How does an antibody grip a surface made mostly of polar and charged groups? Each group it buries gives up water and needs a new partner, and there is little greasy surface to help pay for the exchange. That is the problem at this site on a Gfo/Idh/MocA family oxidoreductase from Thomasclavelia.

Target sequence: MFRYGILSTASIIDRFIAGIRESQDSYVQAIASRNLETAKKAAKRLNIENYYCSYGELLCANNIDIVYIPTINSQHYENCKKALKHHKHVIVEKTFALTVLEAKELFTLAKKIIVF

Starting antibody Fv: VH: DVQLQESGPSLVKPSQTLSLTCSVTGDSVADWPWSWIRKFPGNRLEYMGYVNDRGNTYYNPSLKSRISITRDTSKNQYYLDLNSVTTEDTATYYCANGSLKYWGQGTLVTVSA VL: DIVLTQSPATLSVTPGNSVSLSCRASQSIRTNLHWYQQKSHESPRLLIKAASTRLSGIPSRFSGSGSGTDFTLSINSVETEDFGMYFCQQDRKKPPTFGGGTKLEIK

Co-folded model of the target and the binder:
């Protein structure tokens, strides 16, 4: 059973979460936002039991296997790297705006750290 | 590897403020939540609270009016202040990372007149 | 607060034998249950996270099981280095709480 953490409250997450819930081997464990009230509102709307007011709290959680990052920007590159260092699998949306060096670094970390 | 080390006084008088420092190496205090836990005589563990990567805090409601957790990211340290202590606050105090995987070695603080 | 009740309080065992330690939660915590070992004069060591996931470097003789309210830590063929205190801890609801511990001692 794979446990997902959602690193954003953007509306695009609704479709991804619906996909997780159609699977029989996965569920959404938690959602995080940089604002507590935003995270709480999203958790209630999407029926997610746990919410956090910081990405660091979600990324260090012991009961999350996979982190979904719906968009990558410069701020989210560091969160992706942190997730990989905490042995989590990372799923990003199709818009993948990283430099070649940043992409190489992320793939190197994934190969060196954990196979889930 | 992440290492944590507690420092501060081992003896505090009742009604005073207990103040401890956690020094962190191998990771950045700015990037993650960091916790304080204490162990009473008789092996009872109590989670005290955390400061997160944005500087926000969570405190156990049993301690809310007395506890303050702060950080100094330039020194890579975070701190515990526990006000108005009594002998019931005698315990070994641990700092730990947010996932409670990495712990300091603990420091015994005795509250006695 | 969620209360975690560990039993037995003390467990005496001859090395080589197998044991099971119980942790029961006062309400469902799904799989948000973690197991720690603490030896004399040491800090707690995380053994098992999320009920059943053994951390890297933890011997395979340690295993965790359970969900909801009833959880078990099993130690297959206890070794002399395994003696000490064992705590369960939940983080499904704040505040995180710990069980009262089980002391594993040599018979």
């Amino acid at each position: 059973m794979f446990r997902y953490g959602i690193l954003s409250t953007a509306s695009i997450i609704d479709r991804f979460i619906a996909g997780i819930r159609e699977s029989q081997d996965s569920y959404v464990q938690a959602i995080a936002s940089r604002n507590l009230e935003t995270a709480k509102k999203a958790a209630k709307r999407l029926n997610i039991e746990n919410y956090y007011c910081s990405y660091g709290e979600l990324l260090c959680a012991n009961n999350i296997d996979i982190v979904y990052i719906p968009t990558i920007n410069s701020q989210h590159y560091e969160n992706c790297k942190k997730a990989l260092k905490h042995h989590k699998h990372v799923i990003v949306e199709k818009t993948f705006a990283l430099t070649v060096l940043e992409a190489k670094e992320l793939f190197t970390l994934a190969k060196k750290i954990i196979v889930f | 590897d992440v290492q944590l080390q507690e420092s501060g006084p081992s003896l505090v008088k009742p009604s005073q403020t207990l103040s401890l420092t956690c020094s962190v190496t191998g990771d950045s205090v700015a990037d993650w939540p960091w916790s304080w836990i204490r162990k009473f005589p008789g092996n009872r563990l109590e989670y005290m609270g955390y400061v997160n990567d944005r500087g926000n805090t969570y405190y156990n409601p049993s301690l809310k009016s007395r506890i303050s957790i702060t950080r100094d990211t330039s020194k890579n340290q975070y701190y515990l202040d526990l006000n108005s202590v009594t002998t019931e606050d005698t315990a070994t105090y641990y700092c730990a990372n947010g996932s409670l995987k990495y712990w300091g070695q603990g420091t015994l603080v005795t509250v006695s007149a | 607060d969620i209360v975690l009740t560990q039993s037995p309080a003390t467990l005496s065992v001859t090395p080589g034998n197998s044991v099971s330690l119980s942790c029961r939660a006062s309400q469902s915590i799904r799989t948000n249950l973690h197991w720690y070992q603490q030896k004399s004069h040491e800090s707690p060591r995380l053994l098992i996270k999320a009920a059943s996931t053994r951390l890297s470097g933890i011997p395979s003789r340690f295993s965790g099981s359970g969900s909801g309210t009833d959880f078990t830590l099993s130690i297959n063929s206890v070794e002399t280095e395994d003696f000490g205190m064992y705590f369960c801890q939940q983080d499904r609801k704040k505040p995180p709480t710990f069980g009262g511990g089980t002391k594993l001692e040599i018979k």

Numbering is sequential along each chain, not by an antibody scheme. All structures and binding effects here are computed, not measured, and may be mistaken.

At the start, heavy-chain W32 rests against target G56, L59, C60, K82 and H86, while heavy-chain Y50 and N52 hydrogen-bond to target E57. Each round makes replacements in the template, the best design so far.

Would the heavy-chain P33M/light-chain R30V variant bind less well than the starting template?

Prediction: Yes, less well. In CDR-H1, methionine keeps proline's contacts with target E57 and C60, but both it and neighbouring W32 lose target G56. Valine in CDR-L1 gives up a salt bridge to target E49. Either loss could contribute.

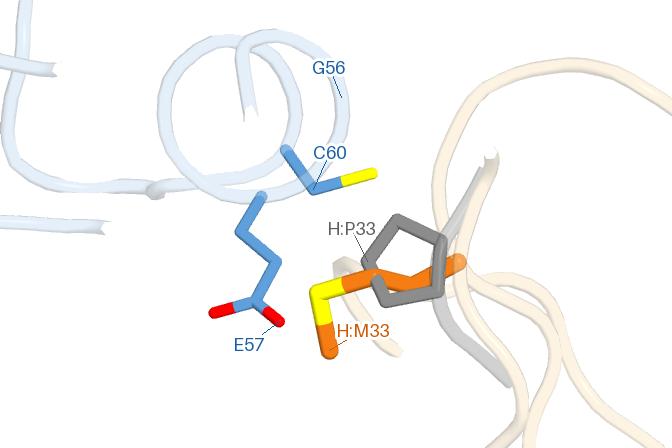
Heavy-chain P33M beside target G56, E57 and C60, with the old side chain gray, the new one orange and target residues blue. These views use one predicted model apiece and draw its polar contacts as dashes; the text goes by what most predictions agree on, which may be fewer bonds.

What's the verdict on heavy-chain N52T/D53S?

Prediction: Unfavourable, with far weaker binding. In the template's CDR-H2, N52 hydrogen-bonds to target E57, and D53 to target S54 and the G56 backbone. Shorter side chains may not reach these partners, but the variant cannot be placed reliably enough to tell.

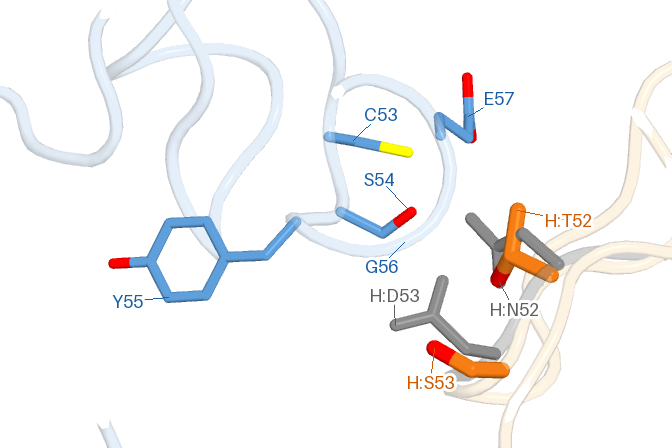
Heavy-chain N52T/D53S laid onto the earlier design's pose, with target C53 through E57.

Is it correct to say that heavy-chain D31T/light-chain N32K outperforms the template?

Prediction: Incorrect; it underperforms badly. Threonine removes the charge that pairs with target K82, and a long, positive lysine displaces the amide bonded to target N63. No dependable bound structure emerges, so the cause stays open.

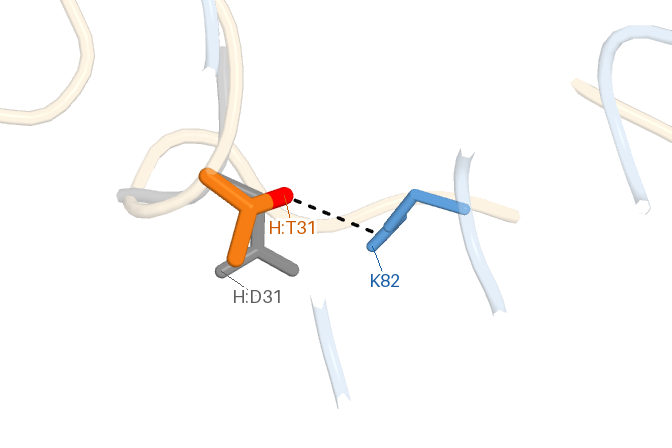
Heavy-chain D31T beside target K82.

True or false: heavy-chain D53E/light-chain P96L would cost the antibody some binding.

Prediction: False; it gains binding and becomes the template. Glutamate keeps aspartate's bonds to target S54 and G56 and, being one carbon longer, also reaches the target Y55 backbone. Light-chain position 96 has no lasting contact either way. Elsewhere, heavy-chain N56 meets target C53 and light-chain T31 bonds to target R3, while heavy-chain D31 loses its salt bridge. Extra reach is a plausible explanation, though leucine may contribute indirectly.

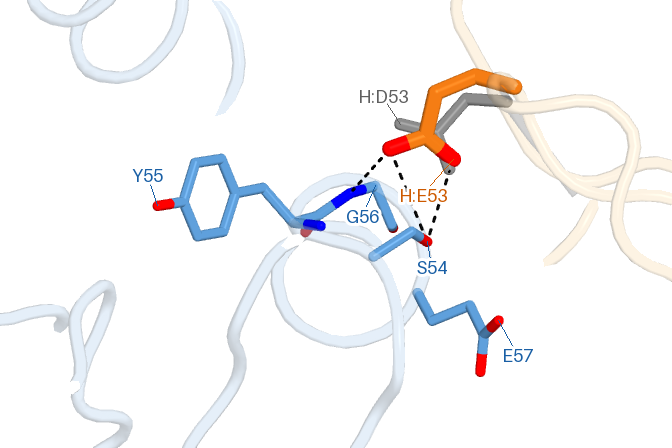
Heavy-chain D53E with target S54 through E57.

Which direction does binding move with heavy-chain R54Q/light-chain K94R?

Prediction: Nowhere; it stays about flat, and the template stands. Like arginine, glutamine lies against target R34 and S54 and bonds to the R34 backbone. It removes a close pairing of positive charges, but heavy-chain N56 loses target C53. Light-chain position 94 only grazes target E57 in both designs.

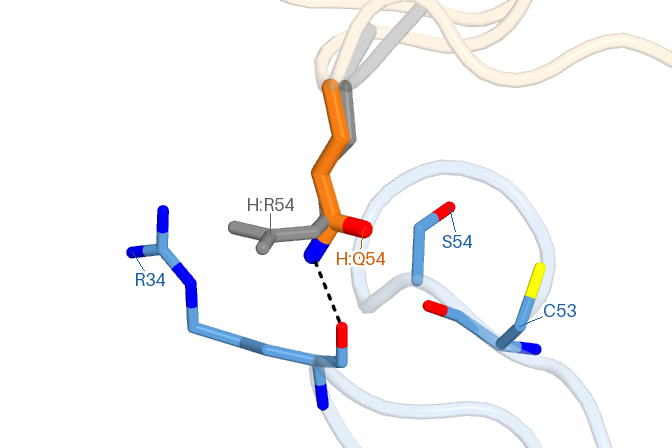
Heavy-chain R54Q with target R34, C53 and S54.

Would heavy-chain D31N/light-chain D91F bind less well than the template?

Prediction: Yes, far less well. Asparagine preserves the contacts with target K82. In CDR-L3, phenylalanine presses against target N63, which aspartate only brushes. Light-chain H34 gains a bond to target N62, while light-chain T31 loses its bond to target R3. A bulky, nonpolar ring may suit this polar loop poorly.

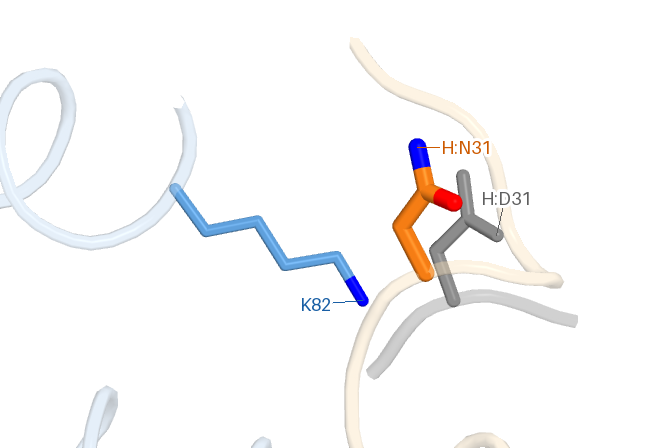
Heavy-chain D31N beside target K82.

What's the verdict on heavy-chain R54P/light-chain A50P?

Prediction: Unfavourable, with much weaker binding. The heavy-chain proline keeps target S54 but loses both packing and hydrogen bonding with target R34. The CDR-L2 proline sits more fully against target N62 and N63 than alanine does. Either rigid ring might also strain its loop.

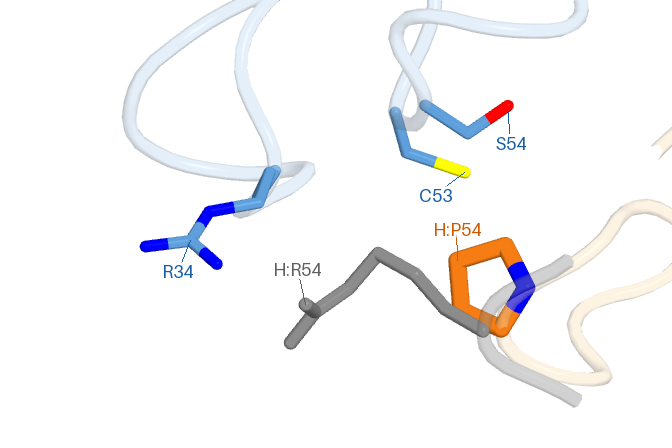
Heavy-chain R54P with target R34, C53 and S54.

Is it correct to say that heavy-chain E53A outperforms the template?

Prediction: Incorrect; it falls far behind, with no reliable binding arrangement. Alanine's methyl cannot take over glutamate's hydrogen bonds to target S54 and the Y55 and G56 backbone. This lone replacement suggests that the carboxylate is an anchor, probably because exposed backbone NH groups at the start of a helix welcome negative charge.

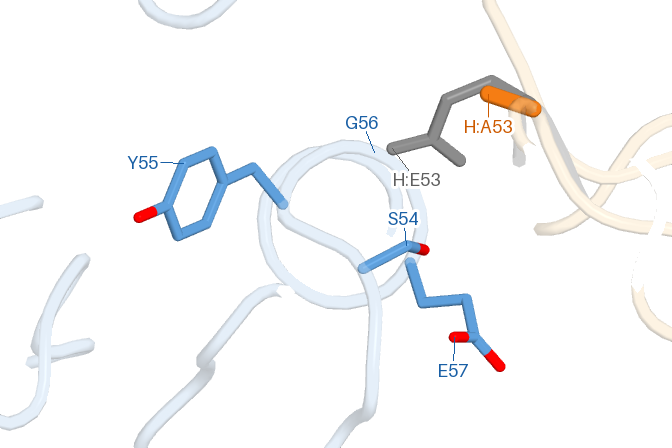
Heavy-chain E53A with target S54 through E57.

True or false: light-chain R92N would cost the antibody some binding.

Prediction: False; binding improves, and this becomes the template. A salt bridge to target E49 gives way to a bond from the residue's own backbone to target N50. Light-chain N32 gains bonds to target R3 and Q29, and the light-chain D91 backbone to target N63. Some contacts lapse, including heavy-chain E53 with target Y55. The smaller residue may let the light chain settle into a network worth more than the ion pair.

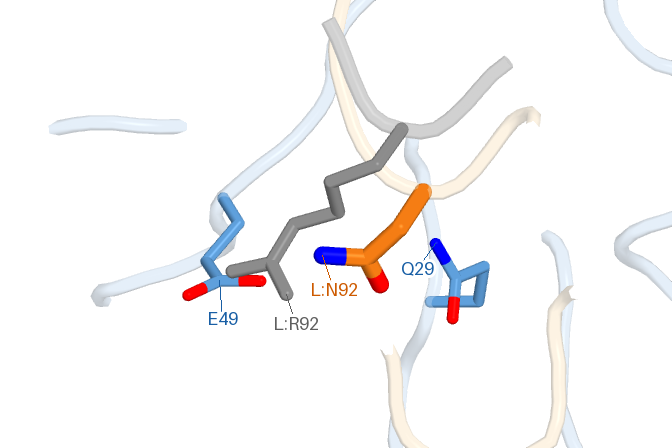
Light-chain R92N with target Q29 and E49.

Which direction does binding move with heavy-chain D27N/G98S?

Prediction: Downward. Before and after, position 27 has no stable target contact and position 98, in CDR-H3, merely skims target C60. The harm seems indirect: heavy-chain W32 loses target L59, and heavy-chain N52 and R54 lose hydrogen bonds to target S54 and R34, respectively.

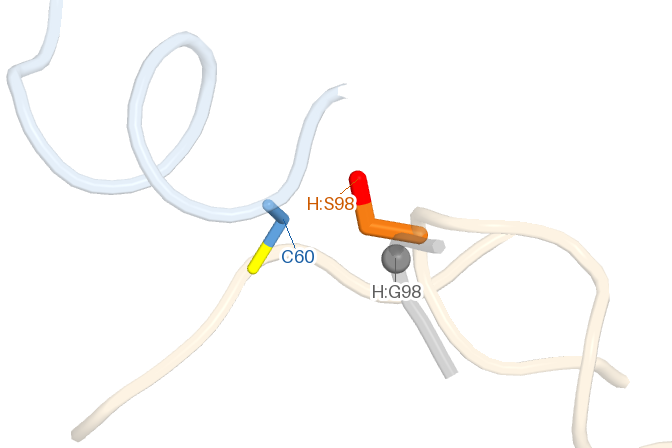
Heavy-chain G98S beside target C60.

Would heavy-chain Y58D/light-chain H34G bind less well than the template?

Prediction: No, it would bind better, and both replacements enter the template. Neither new residue holds the target, and glycine even gives up histidine's contact with target N62. However, light-chain K49 now rests against N62, and light-chain N32 adds a bond to target Y27. Removing the histidine ring may make room for this, though the two replacements' effects cannot be separated.

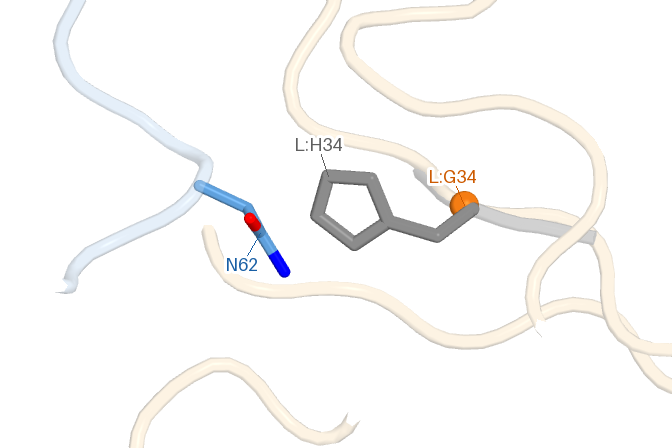
Light-chain H34G beside target N62.

What's the verdict on heavy-chain E53T/N56Y?

Prediction: Unfavourable; binding drops sharply. Threonine keeps the bond to target S54 but misses the G56 backbone, while tyrosine contacts target C53 as asparagine does. Neighbouring CDR-H2 packing thins, and light-chain N92 loses target N50. This fits a need for the carboxylate, although tyrosine's bulk may also matter.

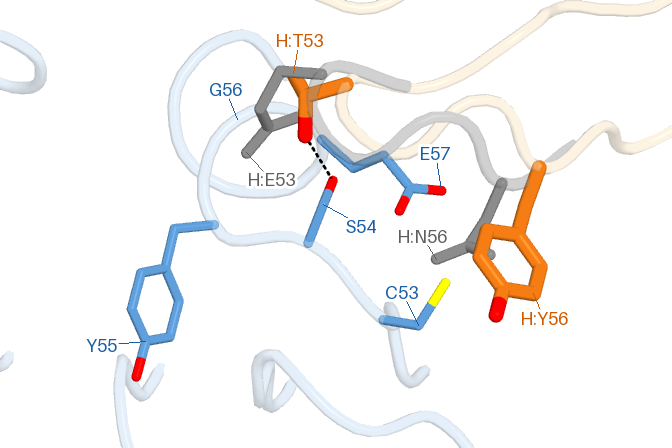
Heavy-chain E53T/N56Y with target C53 through E57.

Is it correct to say that heavy-chain W32N/light-chain N32E outperforms the template?

Prediction: Incorrect; it underperforms by a wide margin. Tryptophan's broad ring spans target G56, L59, C60, K82 and H86, whereas asparagine scarcely reaches C60 and H86. The light-chain glutamate keeps bonds to target Y27 and Q29 and trades R3 for N63. Lost aromatic packing is the likelier cause, though it is not tested alone.

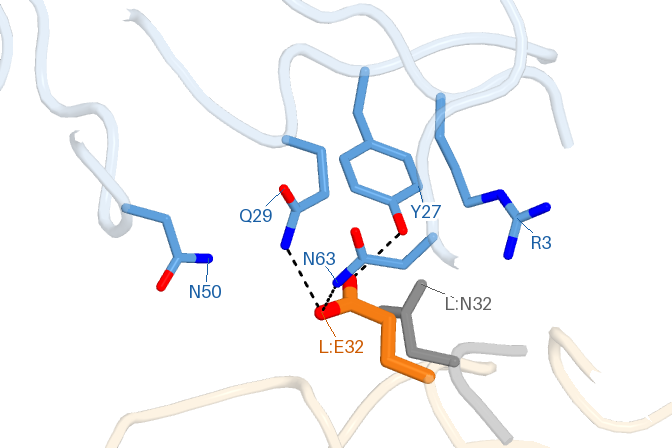
Light-chain N32E with target R3, Y27, Q29, N50 and N63.

True or false: heavy-chain S99T would cost the antibody some binding.

Prediction: True, some binding is lost. This CDR-H3 residue keeps its backbone bond to target N62, and threonine adds packing against target C60. The contacts do not explain the decline.

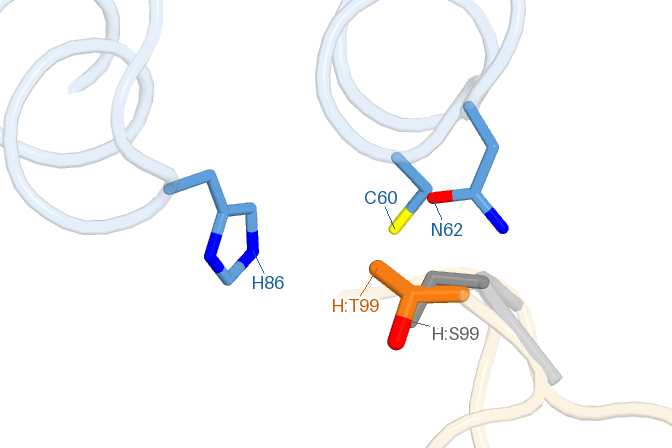
Heavy-chain S99T with target C60, N62 and H86.

Which direction does binding move with heavy-chain D31T/E53R?

Prediction: Steeply downward. Position 31 hardly meets target K82 in either design. Arginine forfeits glutamate's bonds to target S54 and G56 and brings positive charge near K82, while its CDR-H2 neighbours lose packing against target C53 and S54. The charge reversal probably swaps an anchor for repulsion.

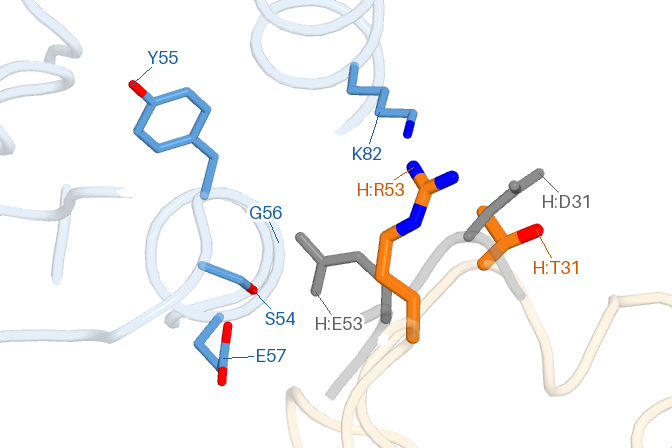
Heavy-chain D31T/E53R with target S54 through E57 and K82.

Would light-chain K94R bind less well than the template?

Prediction: No, about as well, so the template is kept. Both long, positive side chains lie against target Y52. Arginine adds a bond to the target Y51 backbone, perhaps only repaying the cost of shedding water.

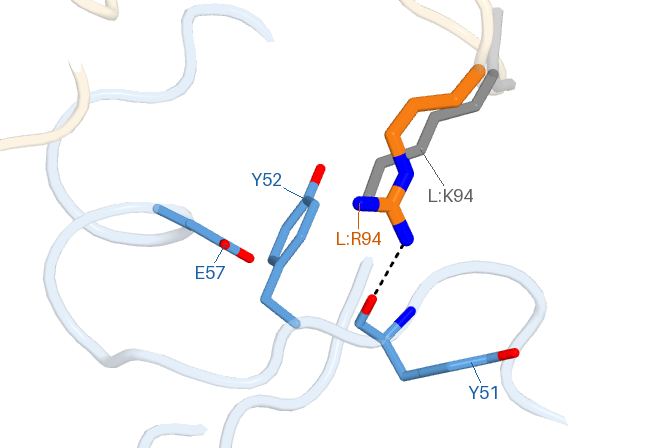
Light-chain K94R with target Y51, Y52 and E57.

The best design overall carries heavy-chain D53E/Y58D and light-chain H34G/R92N/P96L. It is predicted to bind far better than the start, through a confidently modelled interface.

Final sequence: VH: DVQLQESGPSLVKPSQTLSLTCSVTGDSVADWPWSWIRKFPGNRLEYMGYVNERGNTDYNPSLKSRISITRDTSKNQYYLDLNSVTTEDTATYYCANGSLKYWGQGTLVTVSA VL: DIVLTQSPATLSVTPGNSVSLSCRASQSIRTNLGWYQQKSHESPRLLIKAASTRLSGIPSRFSGSGSGTDFTLSINSVETEDFGMYFCQQDNKKPLTFGGGTKLEIK

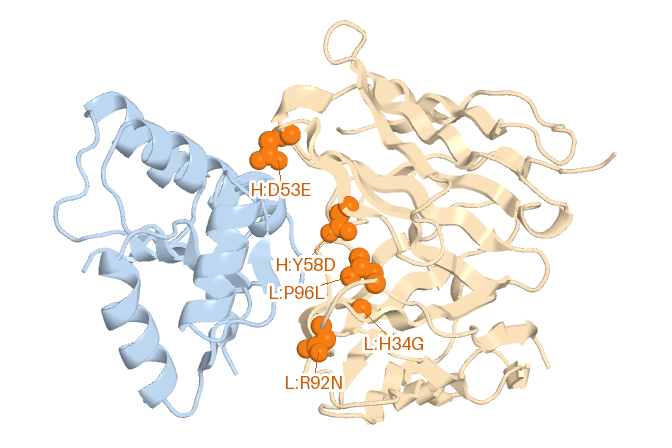
The whole final complex, target pale blue and antibody pale orange, with side chains that differ from the start as orange spheres.

So what does this target want? In the heavy chain, the predictions favour a broad aromatic at 32, proline at 33, and hydrogen-bonding side chains at 50 and 52 for target E57. Most clearly, they favour a carboxylate at 53, glutamate in the best design, facing target S54 and G56. Heavy-chain position 54 appears to accept arginine or glutamine, both able to bond to the target R34 backbone.

In the light chain, they favour compact polar residues: N32 for target R3, Y27 and Q29, D91 for target N63, and N92 for target N50. Lysine and arginine serve alike at light-chain 94. Light-chain G34 and L96 and heavy-chain D58 accompany predicted gains, but their individual worth is unknown.

The predictions argue against short or positive residues at heavy-chain 53 and threonine at heavy-chain 99. Less certainly, because these replacements come paired, they discourage shrinking heavy-chain W32, an aromatic at light-chain 91, and proline at heavy-chain 54 or light-chain 50. On this surface, they tend to reward well-placed hydrogen bonds around the tryptophan's packing more than salt bridges or added bulk.